Fitting a helical minibinder to a bacterial BFN domain

The starting design is an 84-residue minibinder that lays its third helix across the strands of a bacterial BFN domain-containing protein, while its first helix meets the helical stretch near the target's C-terminus.

Target sequence: MVLLEVAEVRTEPVSGAAVLLLREVDGRRHLALWIADPEQTAITDAINEDEPVRPFTHDLLARVIAVLCEEEPKCIITKVEDGIWFGELVLGDMRIDARPSDLVALALRLPVPIWCTEEVISTAGILLDAGPEDTVEQFRHFLDDISPDDFGPGPSTSG

Starting binder: MEKAIELLKEFTREFLEKGLTPKEKEEFKEKKAKELAEKITSNDAVKLYVIVSVYKERKGDQSEILKDILQFLSVLKKVKEENR

Predicted structure:
């Protein structure tokens, strides 16, 4: 099992699309997951310690788990297939299928650690801090070359 | 990943060459997202999104093309979800 922490949520302002970044606590790899609006809000509220006037769904669910489950819950990201992410909420002997975005929102509220399997981090993990990988470095060079400074000052409405 | 990067480079070059209006940019992203949905994996798409996003932030780059690339990748993600 690999221990993860929330690094950040990156939001695209126009579409509202969001990526959850989870980082390896004892390593340098990250997991990047697309998340939907309700889970984005639940995660960012927890990170910012924003307390709502009334509990939202993830607040209520965390409270229910805390009341009913005497054993410490476990939140585990277990698989990624075809861009679909799978996780489990472990309550004693029970394993409940859950989206990792919901598991993160719950883990921050309970609170409990966030885990993933070695397979998940080996398969889907990325190094953001300039691994000397030729592919990523070549892509960064491409990004340098397409700087907006290469655009002319004139209007162009056709190619 | 190499294939995905090459496809994104081709998208970007074509996008820059066409001189599109803002409305046409949105239509082009949708059209290319449908074309590329089966050629770029969801895992590669999100990895590319994060790479470009981190690059843009670290460089302090406010360039319109980097914003357009990020928007294209989010459109690609939506199209892939609809195709499932």
């Amino acid at each position: 099992m690999v221990l993860l922490e929330v690094a950040e949520v990156r939001t695209e302002p126009v579409s509202g699309a969001a990526v959850l970044l989870l980082r390896e606590v004892d390593g340098r790899r990250h997991l990047a997951l697309w998340i939907a609006d309700p889970e984005q809000t639940a995660i960012t509220d927890a990170i910012n310690e924003d307390e709502p006037v009334r509990p939202f769904t993830h607040d209520l669910l965390a409270r229910v788990i805390a009341v009913l489950c005497e054993e410490e819950p476990k939140c585990i990201i277990t698989k990624v297939e075809d861009g679909i992410w799978f996780g489990e909420l472990v309550l004693g002997d029970m394993r409940i299928d859950a989206r990792p975005s919901d598991l993160v929102a719950l883990a921050l509220r309970l609170p409990v650690p966030i885990w993933c399997t070695e397979e998940v981090i080996s398969t889907a993990g990325i190094l953001l801090d300039a691994g000397p990988e030729d592919t990523v470095e070549q892509f960064r060079h491409f990004l340098d070359d397409i700087s907006p400074d290469d655009f002319g000052p004139g209007p162009s409405t056709s190619g | 990943m190499e294939k995905a990067i090459e496809l994104l480079k081709e998208f970007t070059r074509e996008f820059l060459e066409k001189g599109l209006t803002p409305k046409e940019k949105e239509e082009f992203k949708e059209k290319k997202a449908k074309e590329l949905a089966e050629k770029i994996t969801s895992n590669d798409a999100v990895k590319l999104y994060v790479i470009v996003s981190v690059y843009k932030e670290r460089k302090g780059d406010q360039s319109e093309i980097l914003k357009d690339i990020l928007q294209f990748l989010s459109v690609l993600k939506k199209v892939k979800e609809e195709n499932r």

On helix 3, the binder's Val46 and Tyr49 rest against the target's Val19 and Trp34, and its Glu57 forms a salt bridge with the target's Arg10. All structures and outcomes here are computed, with nothing measured in a lab. Each mutant is built on and compared with the template, meaning the best design so far, and mutations always refer to binder residues.

Q: Is complex formation with the target favoured or disfavoured by Arg84→Glu?

A: Disfavoured, the prediction says. The binder's terminal arginine hydrogen-bonds to the backbone of the target's Asp82 and leans on the target's Ile84. Glutamate holds no steady contact, and losing that anchor probably outweighs a few new contacts elsewhere.

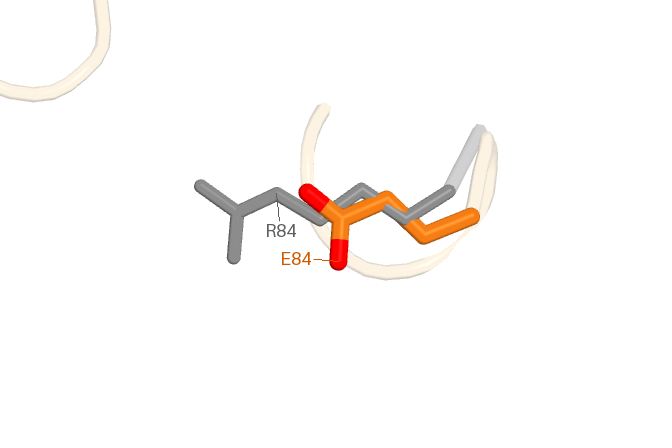
Arg84→Glu, with the old binder overlaid on the new pose and no target residue near enough to draw; close-ups show old side chains in gray, new ones in orange and target residues in blue. Here and below, any dashes link polar atoms that lie close in one sampled model; a bond that most other predictions lack is treated as absent in the text.

Q: Does Arg84→Asn improve binding, or is it a liability?

A: It's a predicted liability. Asparagine only grazes the target's Asp82. Since a neutral replacement also falls short, arginine's reach and hydrogen bonding seem to matter, and it stays.

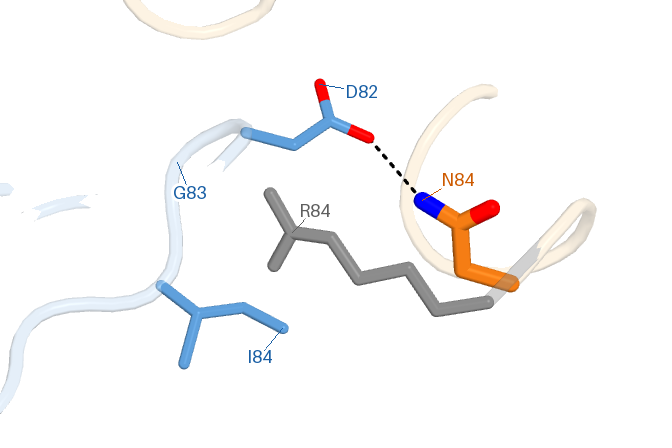
Arg84→Asn beside the target's Asp82, Gly83 and Ile84.

Q: Is Val46→Leu + Tyr49→His + Val52→His affinity-enhancing, affinity-reducing or affinity-neutral?

A: Strongly affinity-reducing, as modelled. The original residues cover the target's Val19, Ala32, Trp34 and Phe139, whereas the mutant has no reliable placement. Extra bulk and polar histidines may suit these greasy surfaces poorly, but their effects can't be separated.

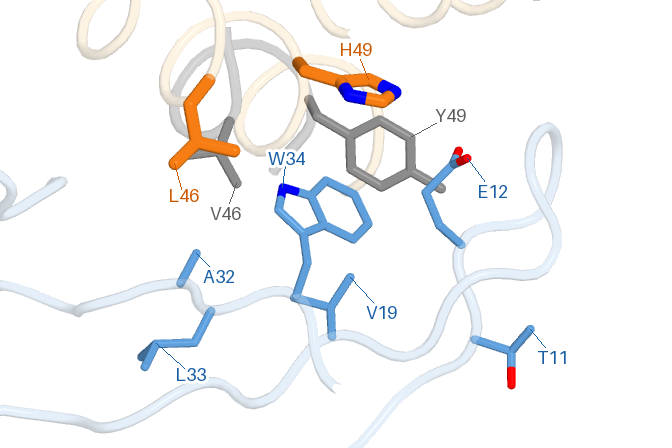
Val46→Leu and Tyr49→His near the target's Glu12, Val19, Ala32 and Trp34.

Q: How does Val46→Ala alter the way the binder recognises the target?

A: Predicted recognition improves greatly. Alanine gives up valine's contact with the target's Val19 but keeps Ala32 and Trp34. The binder's Ser42 gains a backbone hydrogen bond to that tryptophan, its Ala45 settles against the same residue, and its Ser74 reaches the target's Glu12. The smaller side chain probably lets the helix sit closer. This mutant becomes the template.

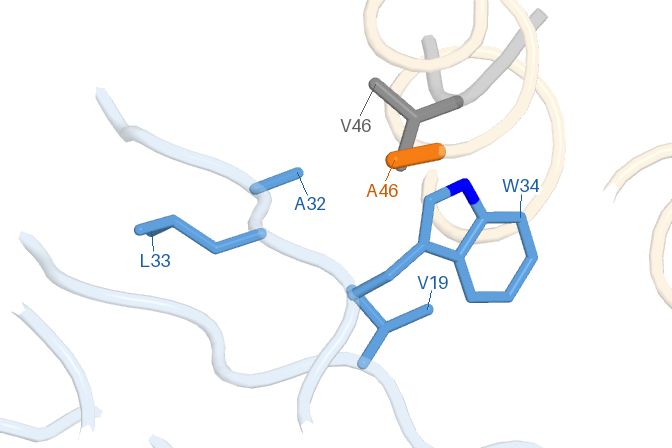
Val46→Ala facing the target's Val19, Ala32, Leu33 and Trp34.

Q: Does Glu2→Lys + Asn43→Val + Lys77→Gln make this a weaker binder?

A: No, it is predicted to be stronger. Where asparagine made only glancing contact, Val43 nestles against the target's Gly83 and Trp85. Gln77 keeps lysine's contact with the target's Trp34 and adds a hydrogen bond, while position 2 engages nothing steadily either way. Both new interactions plausibly help, though neither is tested alone. All three mutations join the template.

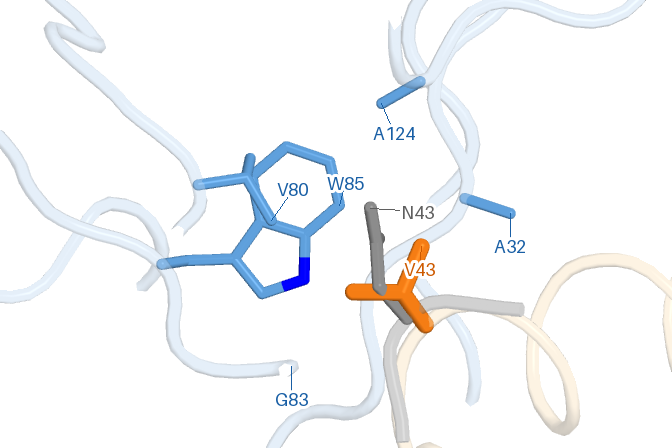
Asn43→Val among the target's Ala32, Val80, Gly83, Trp85 and Ala124.

Q: Does Thr12→Tyr + Val52→Ile + Ser74→Asn enhance binding to the target?

A: No, it sharply reduces predicted binding. Tyr12 largely loses threonine's contact with the target's Ile146, while Ile52 still meets the target's Phe139. Asn74 keeps the hydrogen bond to the target's Ser15 but trades Glu12 for Ala17, and the binder's Gln71 leaves the target's Glu12 and Val14. Three larger side chains may together disturb the fit.

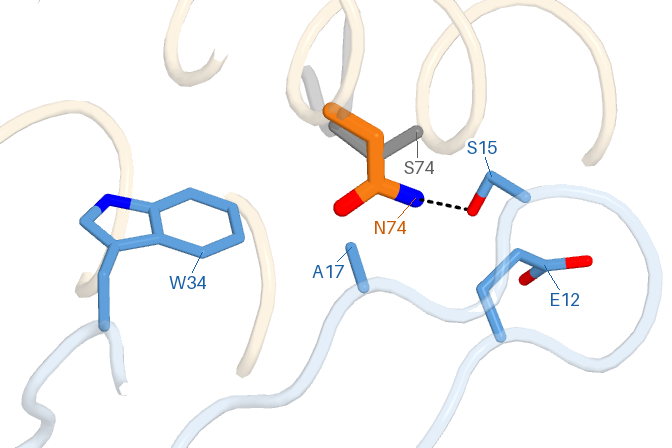
Ser74→Asn near the target's Glu12, Ser15, Ala17 and Trp34.

Q: Is complex formation favoured or disfavoured by Leu8→Met?

A: Neither; predicted formation is about the same. Both hydrophobic side chains merely brush the target's Phe142, so little seems to be at stake. The template keeps leucine.

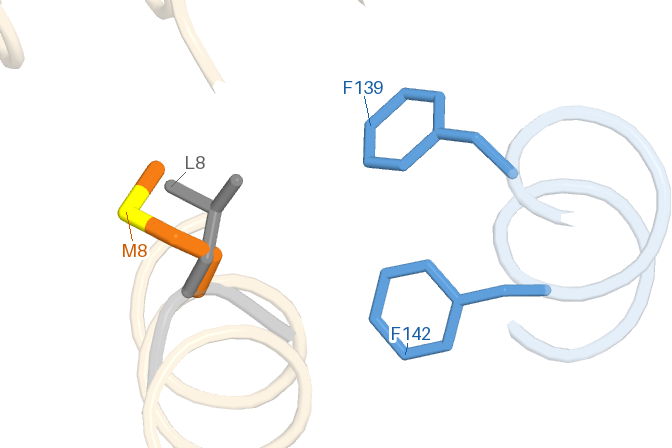
Leu8→Met beside the target's Phe139 and Phe142.

Q: Does Gln71→Glu + Gln77→Lys + Lys78→Glu improve binding, or is it a liability?

A: It's a liability in the prediction. Gln71 lay against the target's Glu12 and Val14, and glutamate now puts a like charge beside Glu12. Lys77 forfeits the hydrogen bond to the target's Trp34, and Glu78 has less contact with the target's Ser15 than lysine did. Any of these could contribute.

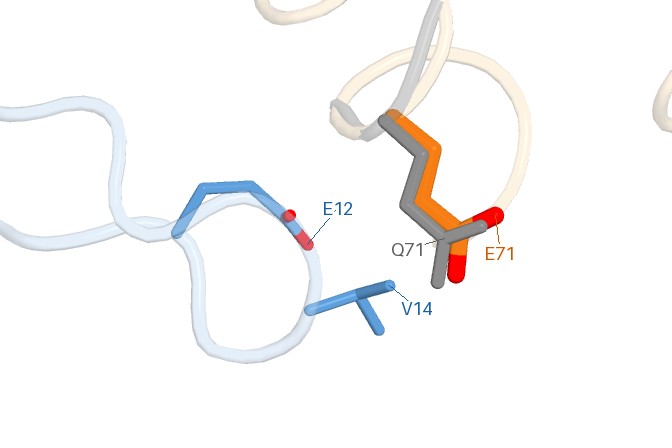
Gln71→Glu next to the target's Glu12 and Val14.

Q: Is Ala45→His + Ser53→Trp + Ser63→Arg affinity-enhancing, affinity-reducing or affinity-neutral?

A: Heavily affinity-reducing, by computation. In the template, Ala45 touches the target's Trp34, Ser53 touches its Arg10, and Ser63 has no regular partner. The mutant cannot be placed with confidence, perhaps because rings crowd two spots that held small residues.

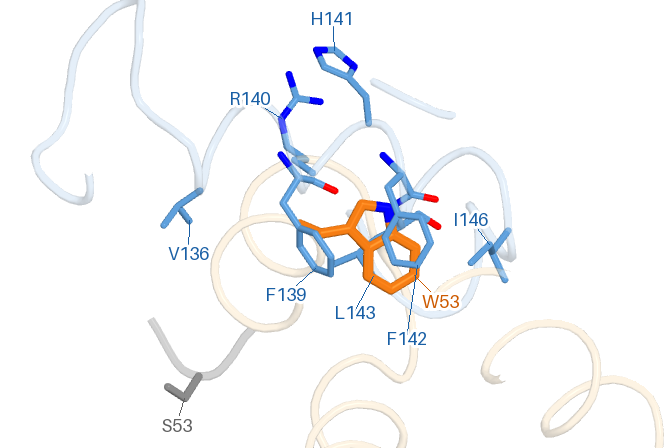
Ser53→Trp, overlaid on the earlier design's pose, near the target's Val136, Phe139, Arg140 and Leu143.

Q: How does Ala46→Val + Ser53→Ala + Val54→Ser alter recognition of the target?

A: Modelled recognition worsens greatly. Restored Val46 touches more of the target, adding Val19 and Leu33, yet the binder's Val43 and Ala45 lose their hold on the target's Gly83, Trp85 and Trp34. Ala53 still meets the target's Arg10, and Ser54 drops valine's faint contacts. Given the earlier single mutation at 46, valine propping the helix away is the likeliest cause.

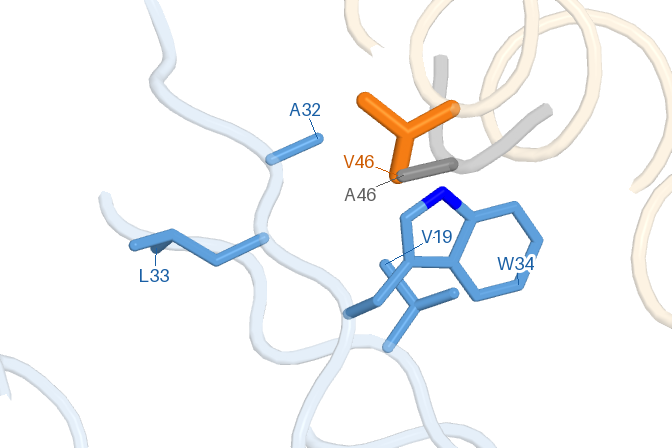
Ala46→Val against the target's Val19, Ala32, Leu33 and Trp34.

Q: Might Gln62→Lys make this a weaker binder?

A: Not weaker, just about equivalent in the prediction. This loop position has no lasting target contact with either residue. A new hydrogen bond from the binder's Ser74 to the target's Glu12 brings no evident benefit, and the template stands.

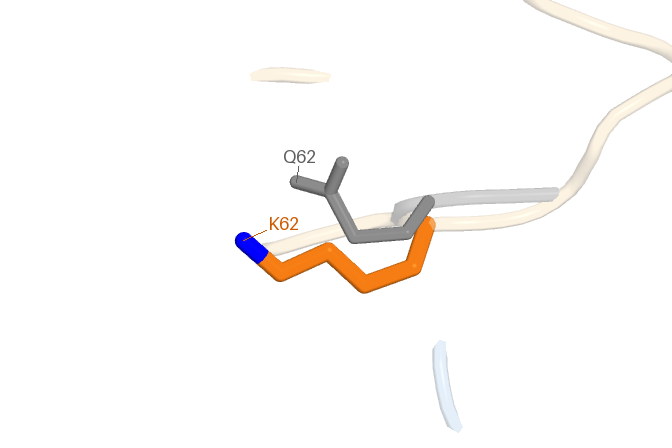
Gln62→Lys, with no target residue near enough to draw.

Q: Does Lys47→Arg + Glu57→Ala + Asp61→Gly enhance binding?

A: No, expected binding falls steeply. Arg47 keeps the target's Ile126 and swaps contact with Ala124 for a hydrogen bond to the Gly125 backbone. Ala57 loses the salt bridge to the target's Arg10, and Gly61 only skims its Asp150. The binder shifts, taking its Ile51 and Tyr55 off the target's Thr135, Val136 and Arg140. The missing bridge is a plausible cause, though it isn't isolated.

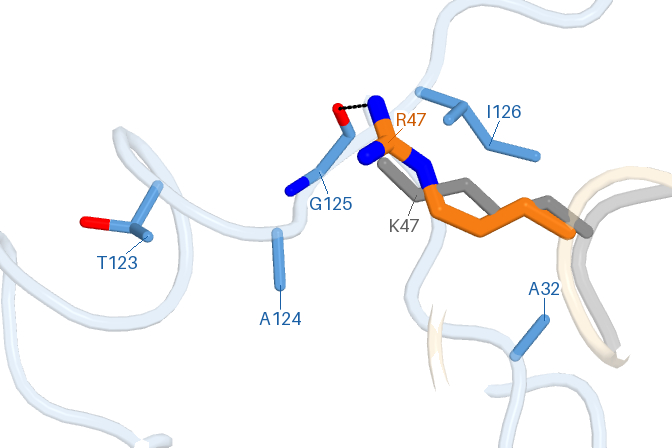
Lys47→Arg beside the target's Ala124, Gly125 and Ile126.

Q: Is complex formation favoured or disfavoured by Leu8→Phe + Glu57→Trp + Gln71→Asn?

A: Strongly disfavoured, as computed. No trustworthy arrangement emerges, so new contacts can't be read. Leu8 contributed little contact, but tryptophan cannot replace Glu57's charge pairing with the target's Arg10, and asparagine may be too short to reach the target's Glu12 and Val14.

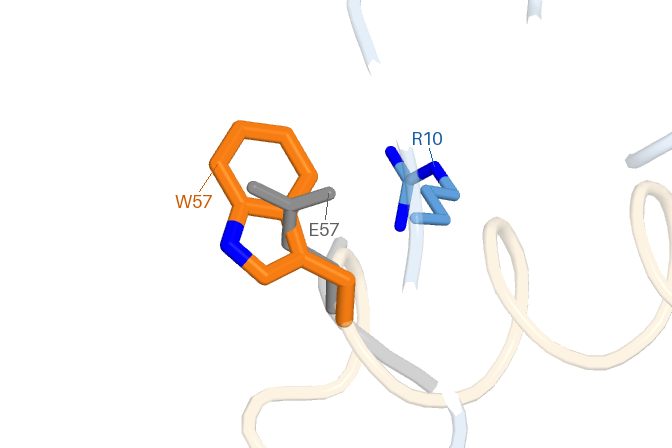
Glu57→Trp, overlaid on the earlier design's pose, beside the target's Arg10.

Q: Does Thr41→Val + Tyr49→Trp + Glu57→Gln improve binding, or is it a liability?

A: It's a large predicted liability. Position 41 stays out of steady contact. Trp49 spreads onto the target's Arg10 and Thr11 but loses tyrosine's hydrogen bond to the target's Glu12 backbone, while Gln57 reduces the Arg10 salt bridge to a hydrogen bond. The binder shifts with the same losses at its Ile51 and Tyr55 as before, hinting that the bridge helps set its position.

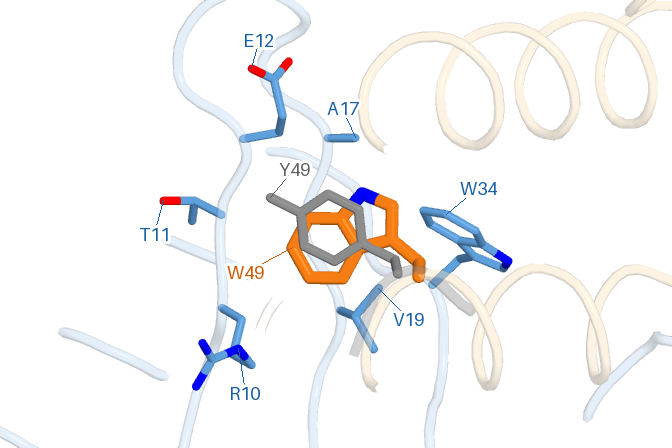
Tyr49→Trp among the target's Arg10, Thr11, Glu12, Val19 and Trp34.

Q: Is Tyr49→Gln + Glu57→Ala + Ile65→Arg affinity-enhancing, affinity-reducing or affinity-neutral?

A: Severely affinity-reducing, in the prediction, with no dependable pose. The mutant removes the ring covering the target's Val19 and Trp34, the charge paired with its Arg10, and the hydrophobic partner of its Phe151. Each loss could matter.

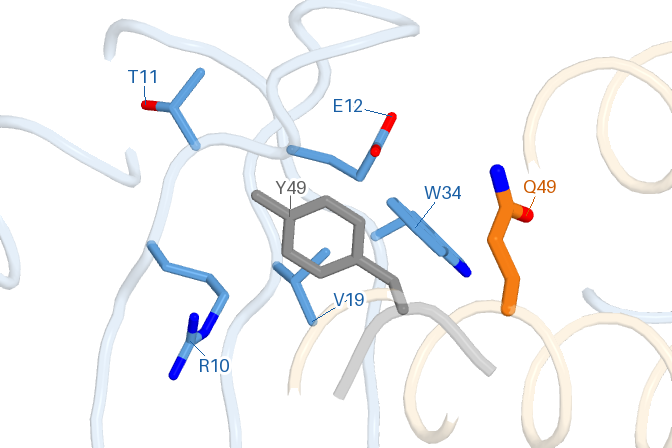
Tyr49→Gln near the target's Arg10, Glu12, Val19 and Trp34.

The best design overall carries Glu2→Lys + Asn43→Val + Val46→Ala + Lys77→Gln. Its modelled interface is confident, and its predicted binding is far better than the starting design's.

Final binder: MKKAIELLKEFTREFLEKGLTPKEKEEFKEKKAKELAEKITSVDAAKLYVIVSVYKERKGDQSEILKDILQFLSVLQKVKEENR

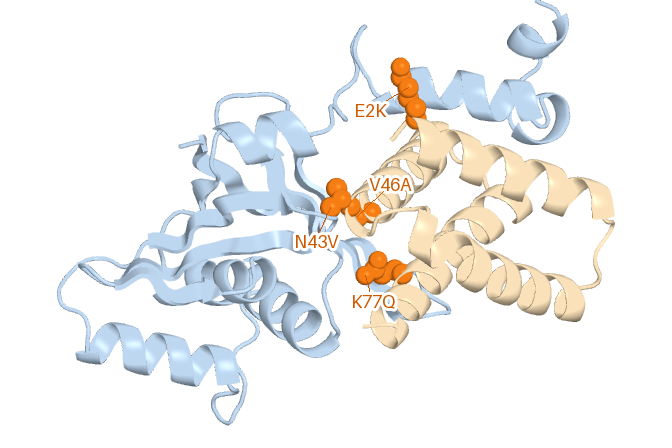
The final complex, with the target in pale blue, the binder in pale orange and side chains that differ from the start as orange spheres.

For this target, the predictions favour a helix lying close against the strands, and the clearest requirement is a small residue, alanine, at binder position 46 facing the target's Ala32 and Trp34. Arginine at binder position 84 also beats both replacements, though on the starting design, and it is not among the final model's steady contacts.

Mutations made in groups give more tentative support to hydrophobic Val43 by the target's Trp85, small Ala45 and hydrogen-bonding Gln77 by its Trp34, aromatic Tyr49 over its Val19, and acidic Glu57 opposite its Arg10. The binder's Val50, Val52, Tyr55 and Ile65 supply hydrophobic contact with the target's Leu21, Phe139, Leu143 and Phe151, respectively. The predictions argue against bulk at binder positions 45, 46 and 53, a negative charge near the target's Glu12, and giving up the Arg10 salt bridge.